The target is the stress-response A/B barrel domain-containing protein from Vibrio ishigakensis.

Target sequence: MTIQHYVLFKLNDSVPSDEVARGMLPFVAKLSGIPGVLSATFSQNGFQRDGNFDLMLQVSLQDKSALETYIAHPIHKRFSAQIQPFIETKVKFDRVMG

Starting nanobody, numbered sequentially rather than by an antibody scheme: QVQLQESGGGLVQPGGSLRLSCAASGDISRISLMGWYRQAPGHQRELVAVKGKNGIEIYTESVKGRFTISRDNARKMVYLQMNSLKPEDTAVYYCNAAEVSSSASDDDDEDYWGQGTQVTVSS

The predicted pose of the binder on its target:
């Protein structure tokens, strides 16, 4: 049962969101190499609208065990630490797929 | 130990094409990601494109649709086909190989880098 893992980020005003996205891309590349990751996409918000967040991380994982490995992985911790100074708010969503 | 050797850089006019090559030597069995970064003078090094063993490709936004990464695992080669080149693509391009550990232990932060190859796009 594959897992679609989503994280949406609303950034504070310290650095423009496109610069944060470019700087985070090497960390996203490393996430994609974690065993059990099937895909990793880091997207900028496409339109300026009230209520929209700025960035989205979307990671497809092979199963729940792969999700647990991913969350505990040092590379995931590094991704989290690197982006943390820029975050105002983040929300998560896990979709279980068939 | 992995060693990386780039080739294929040069001077090209806007709209032109180049193909970069990177030859890996040594034991690449632990390498999960290979790809290309670039650095222009006065700028930080940025990811251009990477390709994982699992087939995942990641590109920086400004090169999508113009650049294509590929790998020849039998020859231990990675390539970057660069089409529709623009002056802003001018940089030193570095080949990179990275290990990604399967364990949750503290990491294997070993990246391997080539010496770089200059790409210059000017009219």
């Amino acid at each position: 049962m594959t897992i679609q893992h989503y994280v949406l980020f609303k950034l504070n005003d310290s650095v423009p969101s496109d610069e944060v996205a470019r700087g985070m891309l090497p960390f996203v590349a490393k996430l994609s190499g974690i065993p059990g990751v099937l895909s990793a996409t880091f997207s900028q918000n496409g339109f300026q609208r009230d209520g929209n967040f700025d960035l989205m991380l979307q990671v497809s994982l092979q199963d729940k065990s792969a999700l647990e490995t991913y969350i505990a992985h040092p590379i995931h911790k590094r991704f989290s630490a690197q982006i943390q100074p820029f975050i105002e708010t983040k929300v998560k969503f896990d979709r279980v797929m068939g | 130990q992995v060693q990386l050797q780039e080739s294929g850089g040069g001077l090209v006019q806007p709209g032109g094409s180049l193909r970069l090559s990177c030859a890996a030597s040594g034991d690449i069995s632990r390498i999960s990601l290979m790809g290309w970064y670039r650095q222009a003078p006065g700028h930080q090094r940025e990811l251009v494109a990477v390709k994982g063993k699992n087939g995942i490709e990641i590109y920086t936004e400004s090169v999508k649709g113009r650049f294509t990464i590929s790998r020849d695992n039998a020859r231990k080669m990675v390539y970057l086909q660069m089409n529709s080149l623009k002056p802003e693509d001018t940089a030193v391009y570095y080949c990179n190989a990275a290990e990604v550990s399967s364990s949750a232990s503290d990491d294997d932060d070993e990246d391997y880098w080539g010496q770089g190859t200059q790409v210059t796009v000017s009219s």

Every structure and every effect on binding described here is predicted by computation, not measured.

## Candidate 1: N54Y and V100L

This pair of substitutions ranks far worse than the starting design. Originally, Asn54 in CDR2 hydrogen-bonds to the backbone of target Ser32 and Val37, while Val100 in CDR3 rests against target Gly33, Ile34 and Ile75. The candidate cannot be placed reliably on the target. A bulky tyrosine or a differently branched leucine might disturb the fit, but their effects cannot be separated.

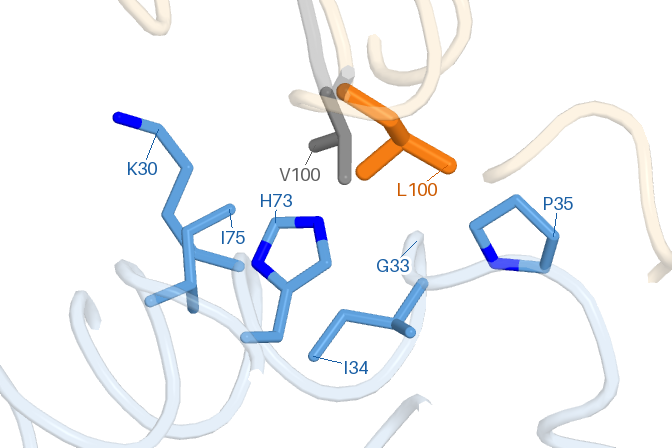
V100L, overlaid on the earlier pose near target Gly33, Ile34 and Ile75, with the old side chain gray, the new one orange and target residues blue. Here and below, any dashes link polar atoms that lie close in one sampled model; only those that persist from model to model count as bonds in the text.

## Candidate 2: A98V

A98V is predicted to be strongly deleterious. Ala98 in CDR3 lies against target Lys30, which also forms a salt bridge with binder Asp111. With valine, no dependable binding arrangement emerges, suggesting that there is little room for a branched side chain beside this lysine.

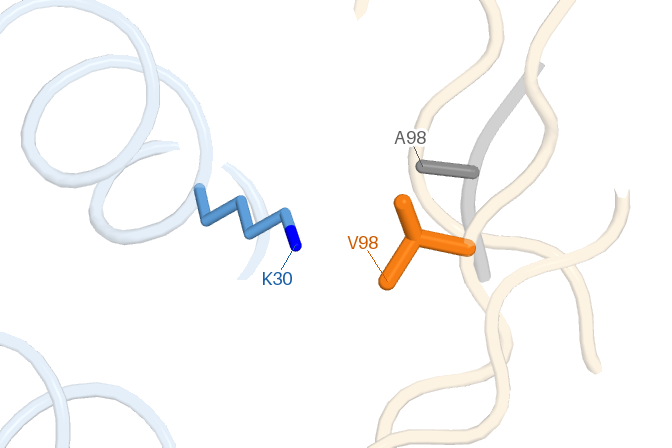
A98V beside target Lys30.

## Candidate 3: S102G

S102G is predicted to be neutral. Ser102 in CDR3 only grazes target Pro35, and glycine makes a similarly faint contact with target His73. The serine side chain appears to contribute little, and the starting design remains the running best.

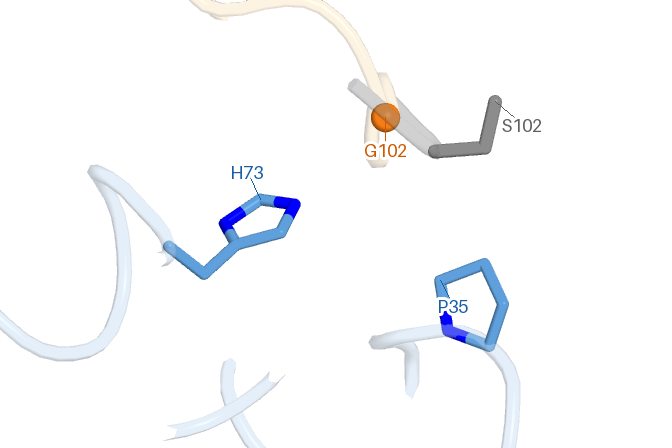
S102G with target Pro35 and His73.

## Candidate 4: N54H, I56H, S101P and D109E

These substitutions together outperform the starting design in silico, and the candidate becomes the running best. In CDR2, His54 gives up the hydrogen bonds of Asn54. Whereas Ile56 lay across target Ser32, Val37, Leu38 and Ser39, His56 sits along the strand at Ser39 and Ala40 and hydrogen-bonds to the Ala40 backbone.

In CDR3, Pro101 keeps the backbone hydrogen bond from Ser101 to target His73 and also leans against that residue. Asp109 had no stable partner, but Glu109, longer by a methylene, forms salt bridges with target Lys30 and Arg78. Binder Leu33 also gains contact with target Gly33. The new polar pairings plausibly explain the gain, although no substitution can be credited individually.

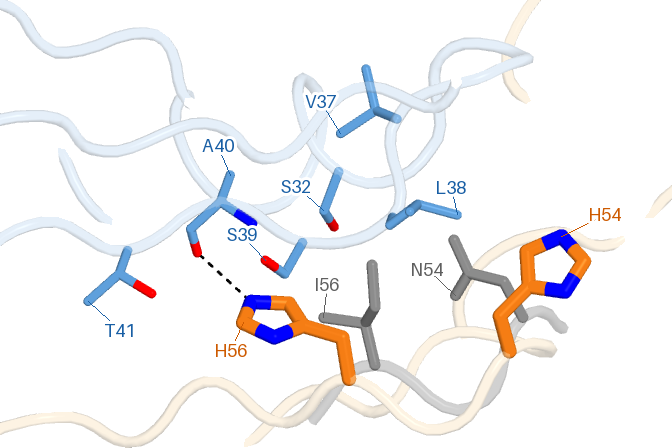
I56H and N54H near target Ser32 and the stretch from Val37 to Thr41.

## Candidate 5: H56M, P101L, A104V and D106N

The combination ranks far worse than the running best, and the nanobody adopts a different pose. Met56 leaves the target strand for a patch including Val15, Val20, Met24 and Phe86. Leu101 moves from target His73 to Ala21, Arg22 and Leu25. Val104 meets target Ser43, where alanine had brushed Pro74, and position 106 stays unengaged. Methionine cannot reproduce a histidine's side-chain hydrogen bonding, which may contribute, but the cause is not isolated.

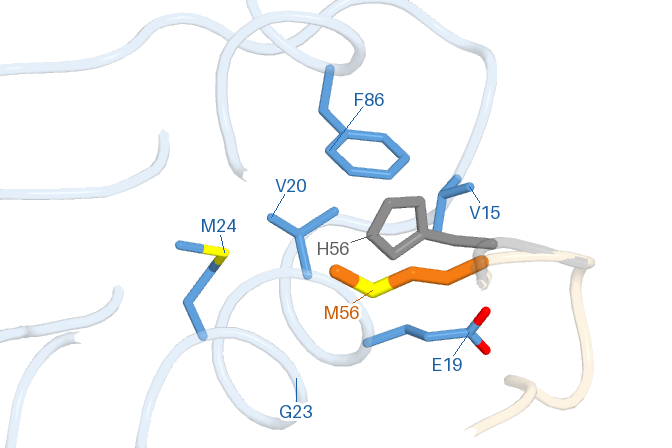
H56M near target Val15, Glu19, Val20, Met24 and Phe86, with the old binder overlaid on the new pose.

## Candidate 6: S32Y

S32Y underperforms in silico. Binder Ser32, in CDR1, only skims target Gly33, whereas tyrosine spreads over target Lys30, Ser32 and Gly33. Elsewhere, binder Leu33 shifts from target Gly33 to Ala29, Val50 loses target Ala29, and Ile58 loses target Leu25. The ring seems to win its own contacts by unsettling the nanobody's fit along the helix.

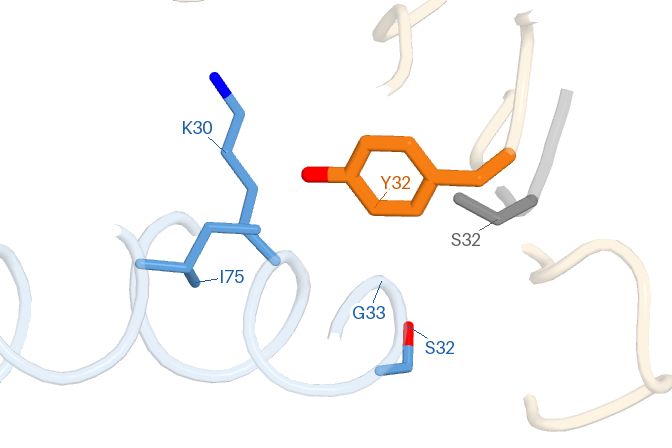
S32Y with target Lys30, Ser32, Gly33 and Ile75.

## Candidate 7: S32N and V100I

Together, S32N and V100I are predicted to be beneficial, and both enter the running best. Asn32 settles against target Gly33 more fully than serine did. Ile100 keeps valine's contacts with target Gly33 and Ile34 and also reaches Ile75, adding nonpolar surface while preserving branching close to the backbone.

Binder His54, Ser102 and Asp106 gain contact with target Leu38, Pro35 and Pro74, respectively, while Leu33, Tyr37 and Pro101 lose some packing. Modest enlargement appears to suit this region, though either substitution could be responsible.

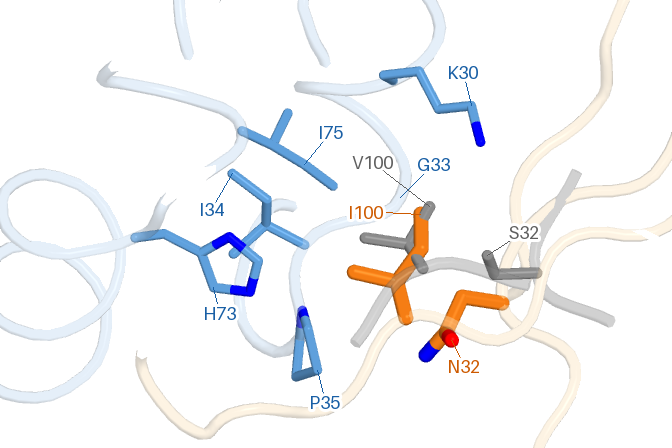
V100I and S32N near target Lys30, Gly33, Ile34 and Ile75.

## Candidate 8: N32D and D106N

This candidate ranks worse. Asp32 and Asn106 retain only marginal versions of their predecessors' contacts with target Gly33 and Pro74, respectively. Binder His54 and Ser102 lose their partners, although Leu33 and Tyr37 recover theirs. A carboxylate is costly to shield from water and may suit the surface at target Gly33 less than a neutral amide does, but this pair alone cannot establish that.

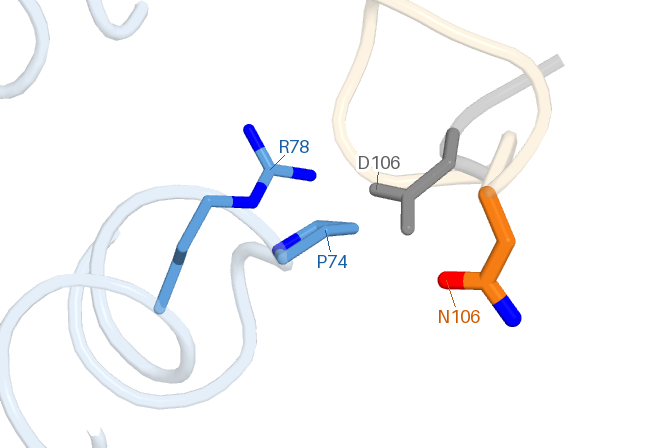
D106N with target Pro74 and Arg78.

## Candidate 9: Y59R, S103G, D106N and E109R

A strongly deleterious effect is predicted for this set, which yields no trustworthy pose. In the running best, binder Tyr59 and Ser103 are peripheral and Asp106 touches target Pro74, while Glu109 pairs with target Lys30 and Arg78 and lies against Ile75. Arginine at 109 would replace that attraction with repulsion, making it the likeliest cause, though an unproven one.

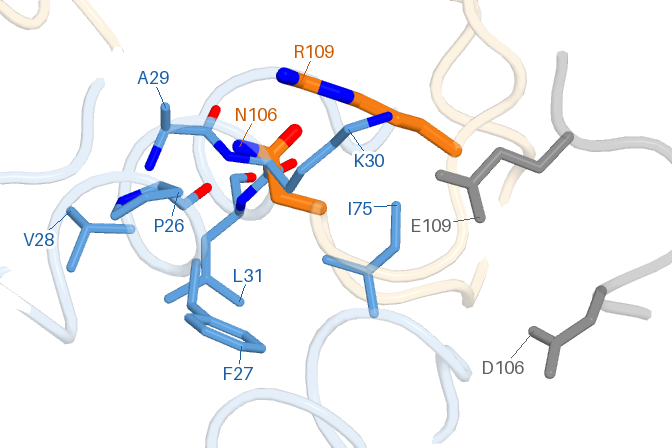
E109R and D106N overlaid on the earlier pose, with target residues including Lys30 and Ile75.

## Candidate 10: S105G and D106N

These CDR3 substitutions leave the ranking essentially unchanged, and neither is retained. Ser105 lightly touched target Pro74 and Asp106 rested on it, whereas neither replacement holds a lasting contact. This edge of the interface thus appears dispensable. The tolerance of D106N here also points to N32D as the more probable liability in candidate 8.

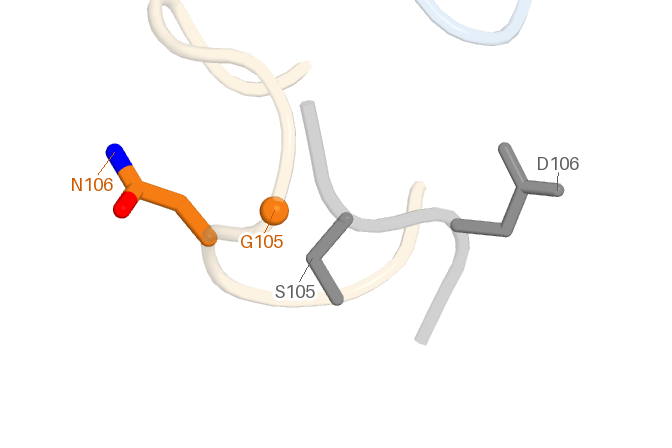
D106N and S105G, with the old binder overlaid on the new pose and no target residue close enough to be drawn.

## Candidate 11: D106S

D106S ranks level with the running best. Serine meets target Pro74 just as aspartate does, so the negative charge at this position seems unnecessary.

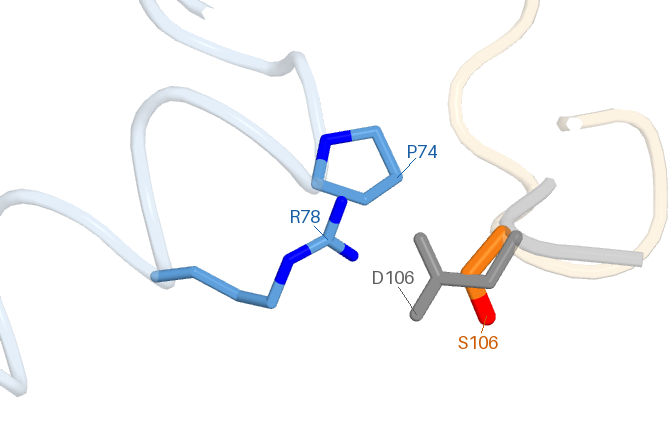
D106S beside target Pro74 and Arg78.

## Candidate 12: D106V

The predicted effect of D106V is also neutral. Valine preserves the contact with target Pro74, but its nonpolar surface brings no advantage. Position 106 appears largely indifferent to side-chain chemistry, and the running best keeps aspartate.

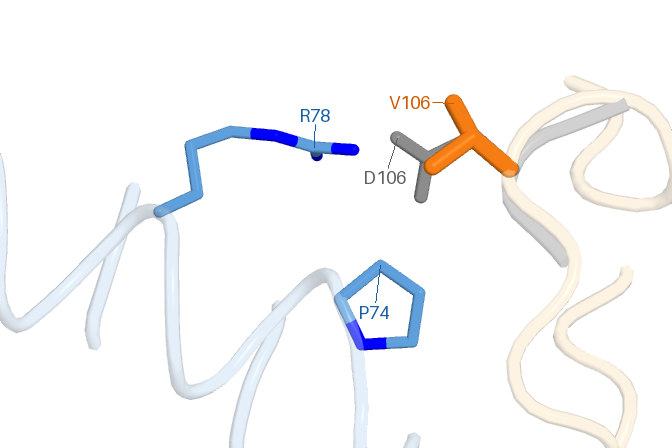
D106V near target Pro74 and Arg78.

## Candidate 13: G52N

G52N ranks better and is carried forward into the running best. Gly52 in CDR2 has no side chain and no persistent target contact. Asparagine hydrogen-bonds to the backbone of target Ser32 and Leu38, linking the end of the helix to the nearby strand. Since this is the only substitution, the gain belongs to it, probably because the compact amide satisfies exposed backbone groups without crowding its neighbors.

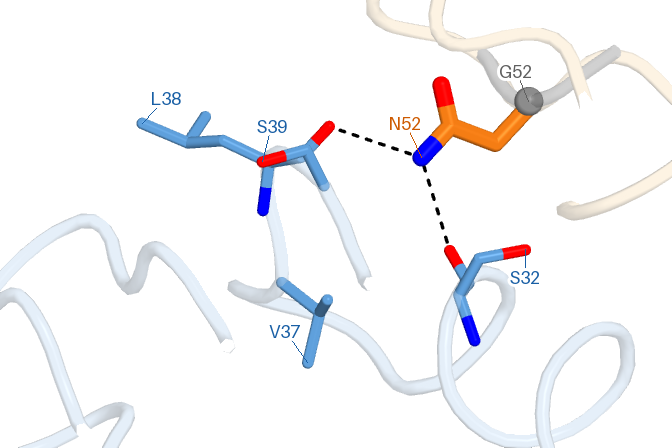
G52N with target Ser32, Val37, Leu38 and Ser39.

## Candidate 14: Y59W, I100T, S102T and S103I

In silico, this combination underperforms the running best. Trp59 remains as marginal to target Leu25 as tyrosine was, Thr102 keeps serine's contact with target Pro35, and Ile103 loses a faint contact with target His73 and Pro74. Thr100 adds target Ile34 and Pro35 to isoleucine's partners, Gly33 and Ile75, but brings a hydroxyl into nonpolar surroundings.

Binder Asn32 gains a hydrogen bond to the target Gly33 backbone, while Glu109 loses its salt bridge with target Lys30. That loss and the polarity at 100 may outweigh the added contacts.

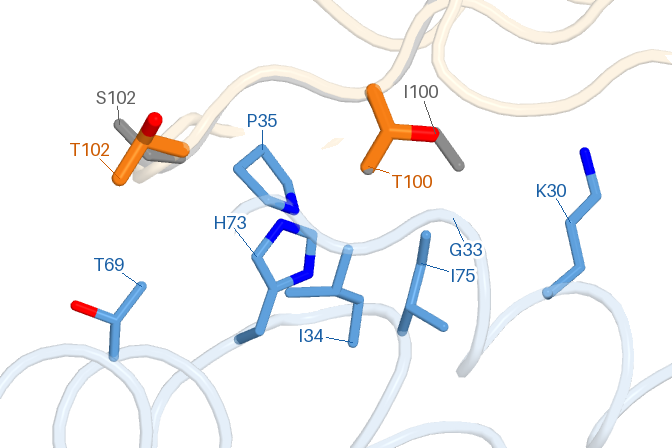
I100T and S102T near target Gly33, Ile34, Pro35 and Ile75.

## Candidate 15: I100H

On its own, I100H is predicted to be deleterious. Histidine still meets target Gly33 and Ile75, and binder Asn32 gains a hydrogen bond to the Gly33 backbone. However, Pro101 loses its backbone hydrogen bond to target His73, and Ser102 parts from target Pro35. The flat, polar ring apparently seats the adjoining stretch of CDR3 less well than isoleucine.

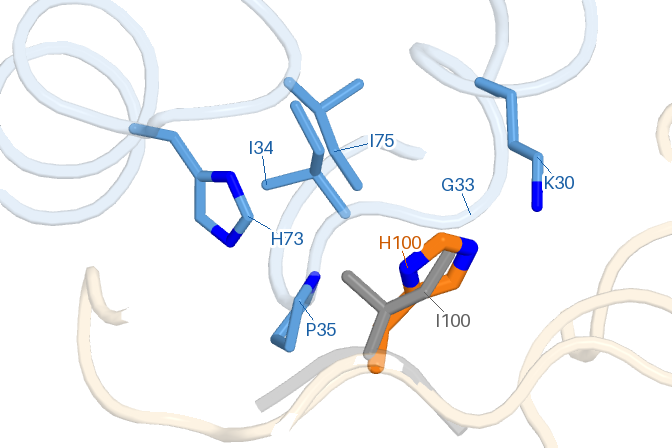
I100H among target Gly33, Ile34, His73 and Ile75.

## Candidate 16: L33F and D111G

With these substitutions the design ranks far worse, and its placement becomes uncertain. Binder Leu33 in CDR1 had rested on target Gly33, and Asp111 had paired with target Lys30. Phenylalanine may crowd the helix, while glycine necessarily removes the salt bridge. Either could account for the result.

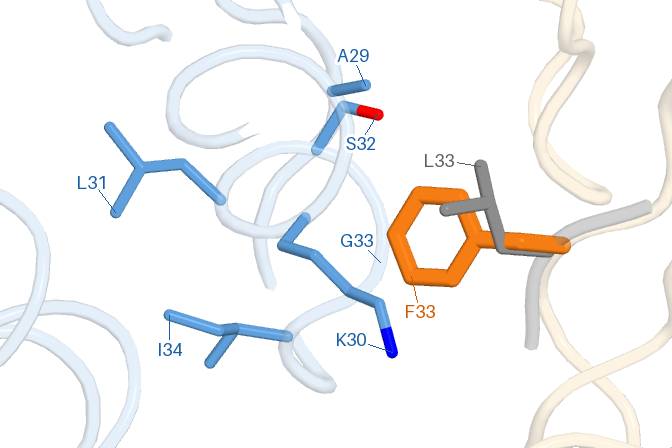
L33F overlaid on the earlier pose, beside target residues from Ala29 to Ile34.

## Candidate 17: L33K and H56Q

This pair underperforms by a wide margin in silico, with no credible complex modelled. Lysine replaces a nonpolar contact at target Gly33 with a positive charge near target Lys30. Glutamine can form hydrogen bonds, but may not reproduce the fit of the His56 ring along target Ser39 and Ala40. Their separate contributions remain unknown.

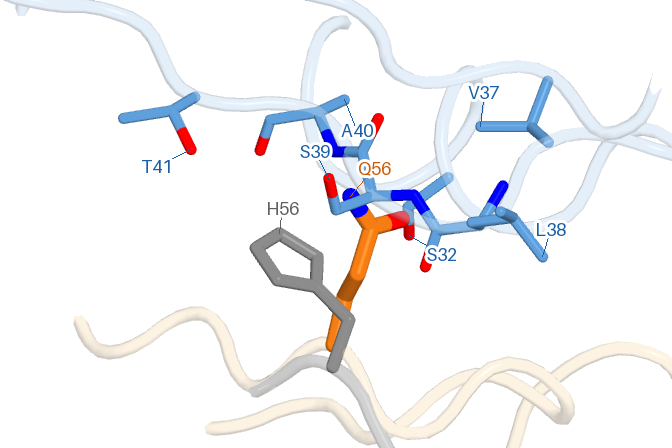
H56Q overlaid on the earlier pose, near target Leu38, Ser39, Ala40 and Thr41.

## Candidate 18: N32S, H56N, Y59H and I100T

The prediction for this set is strongly deleterious, and no pose is well supported. Smaller residues replace Asn32 at target Gly33, His56 at the target strand, and Ile100 at target Gly33 and Ile75, while Tyr59 had only a slight contact with target Leu25. Weakening several anchors at once is a plausible explanation.

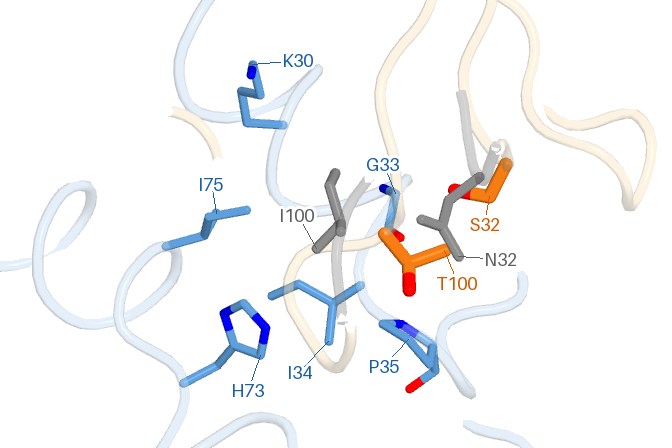
I100T and N32S overlaid on the earlier pose, near target Lys30, Gly33 and Ile75.

## The resulting design

Candidate 13 is the best design overall, carrying S32N, G52N, N54H, I56H, V100I, S101P and D109E. It ranks far better than the starting nanobody, and its interface is predicted with confidence.

Final sequence: QVQLQESGGGLVQPGGSLRLSCAASGDISRINLMGWYRQAPGHQRELVAVKNKHGHEIYTESVKGRFTISRDNARKMVYLQMNSLKPEDTAVYYCNAAEIPSSASDDDEEDYWGQGTQVTVSS

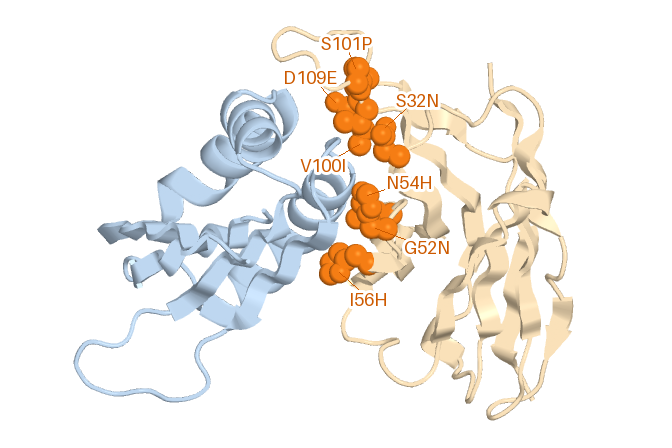
The whole final complex, with the target pale blue, the binder pale orange and the side chains that differ from the start as orange spheres.

## What the target asks of a binder

The predictions favor a close, uncrowded fit along the target helix from Leu25 to Gly33. Binder Leu47, Val50 and Ile58 provide nonpolar cover for target Leu25, Val28 and Ala29, while Asn32 and Leu33 meet target Gly33. A compact, neutral residue appears best at 32, and isoleucine suits position 100, between target Gly33 and Ile75.

Around this core, the favored contacts are polar. Asn52, the only substitution shown to be beneficial on its own, bonds to the backbone of target Ser32 and Leu38. His56 bonds to target Ala40, with His54 alongside at Leu38, and the Pro101 backbone holds target His73. Acidic residues complete the interface, Glu109 pairing with target Lys30 and Arg78, and Asp111 with Lys30.

The predictions argue against tyrosine at 32, valine at 98 and histidine at 100. Less conclusively, because other substitutions accompany them, they disfavor aspartate at 32, replacing Leu33 or His56, and removing the negative charge at 109 or 111. Positions 102, 105 and 106 tolerate change but show no predicted gain from the residues tried.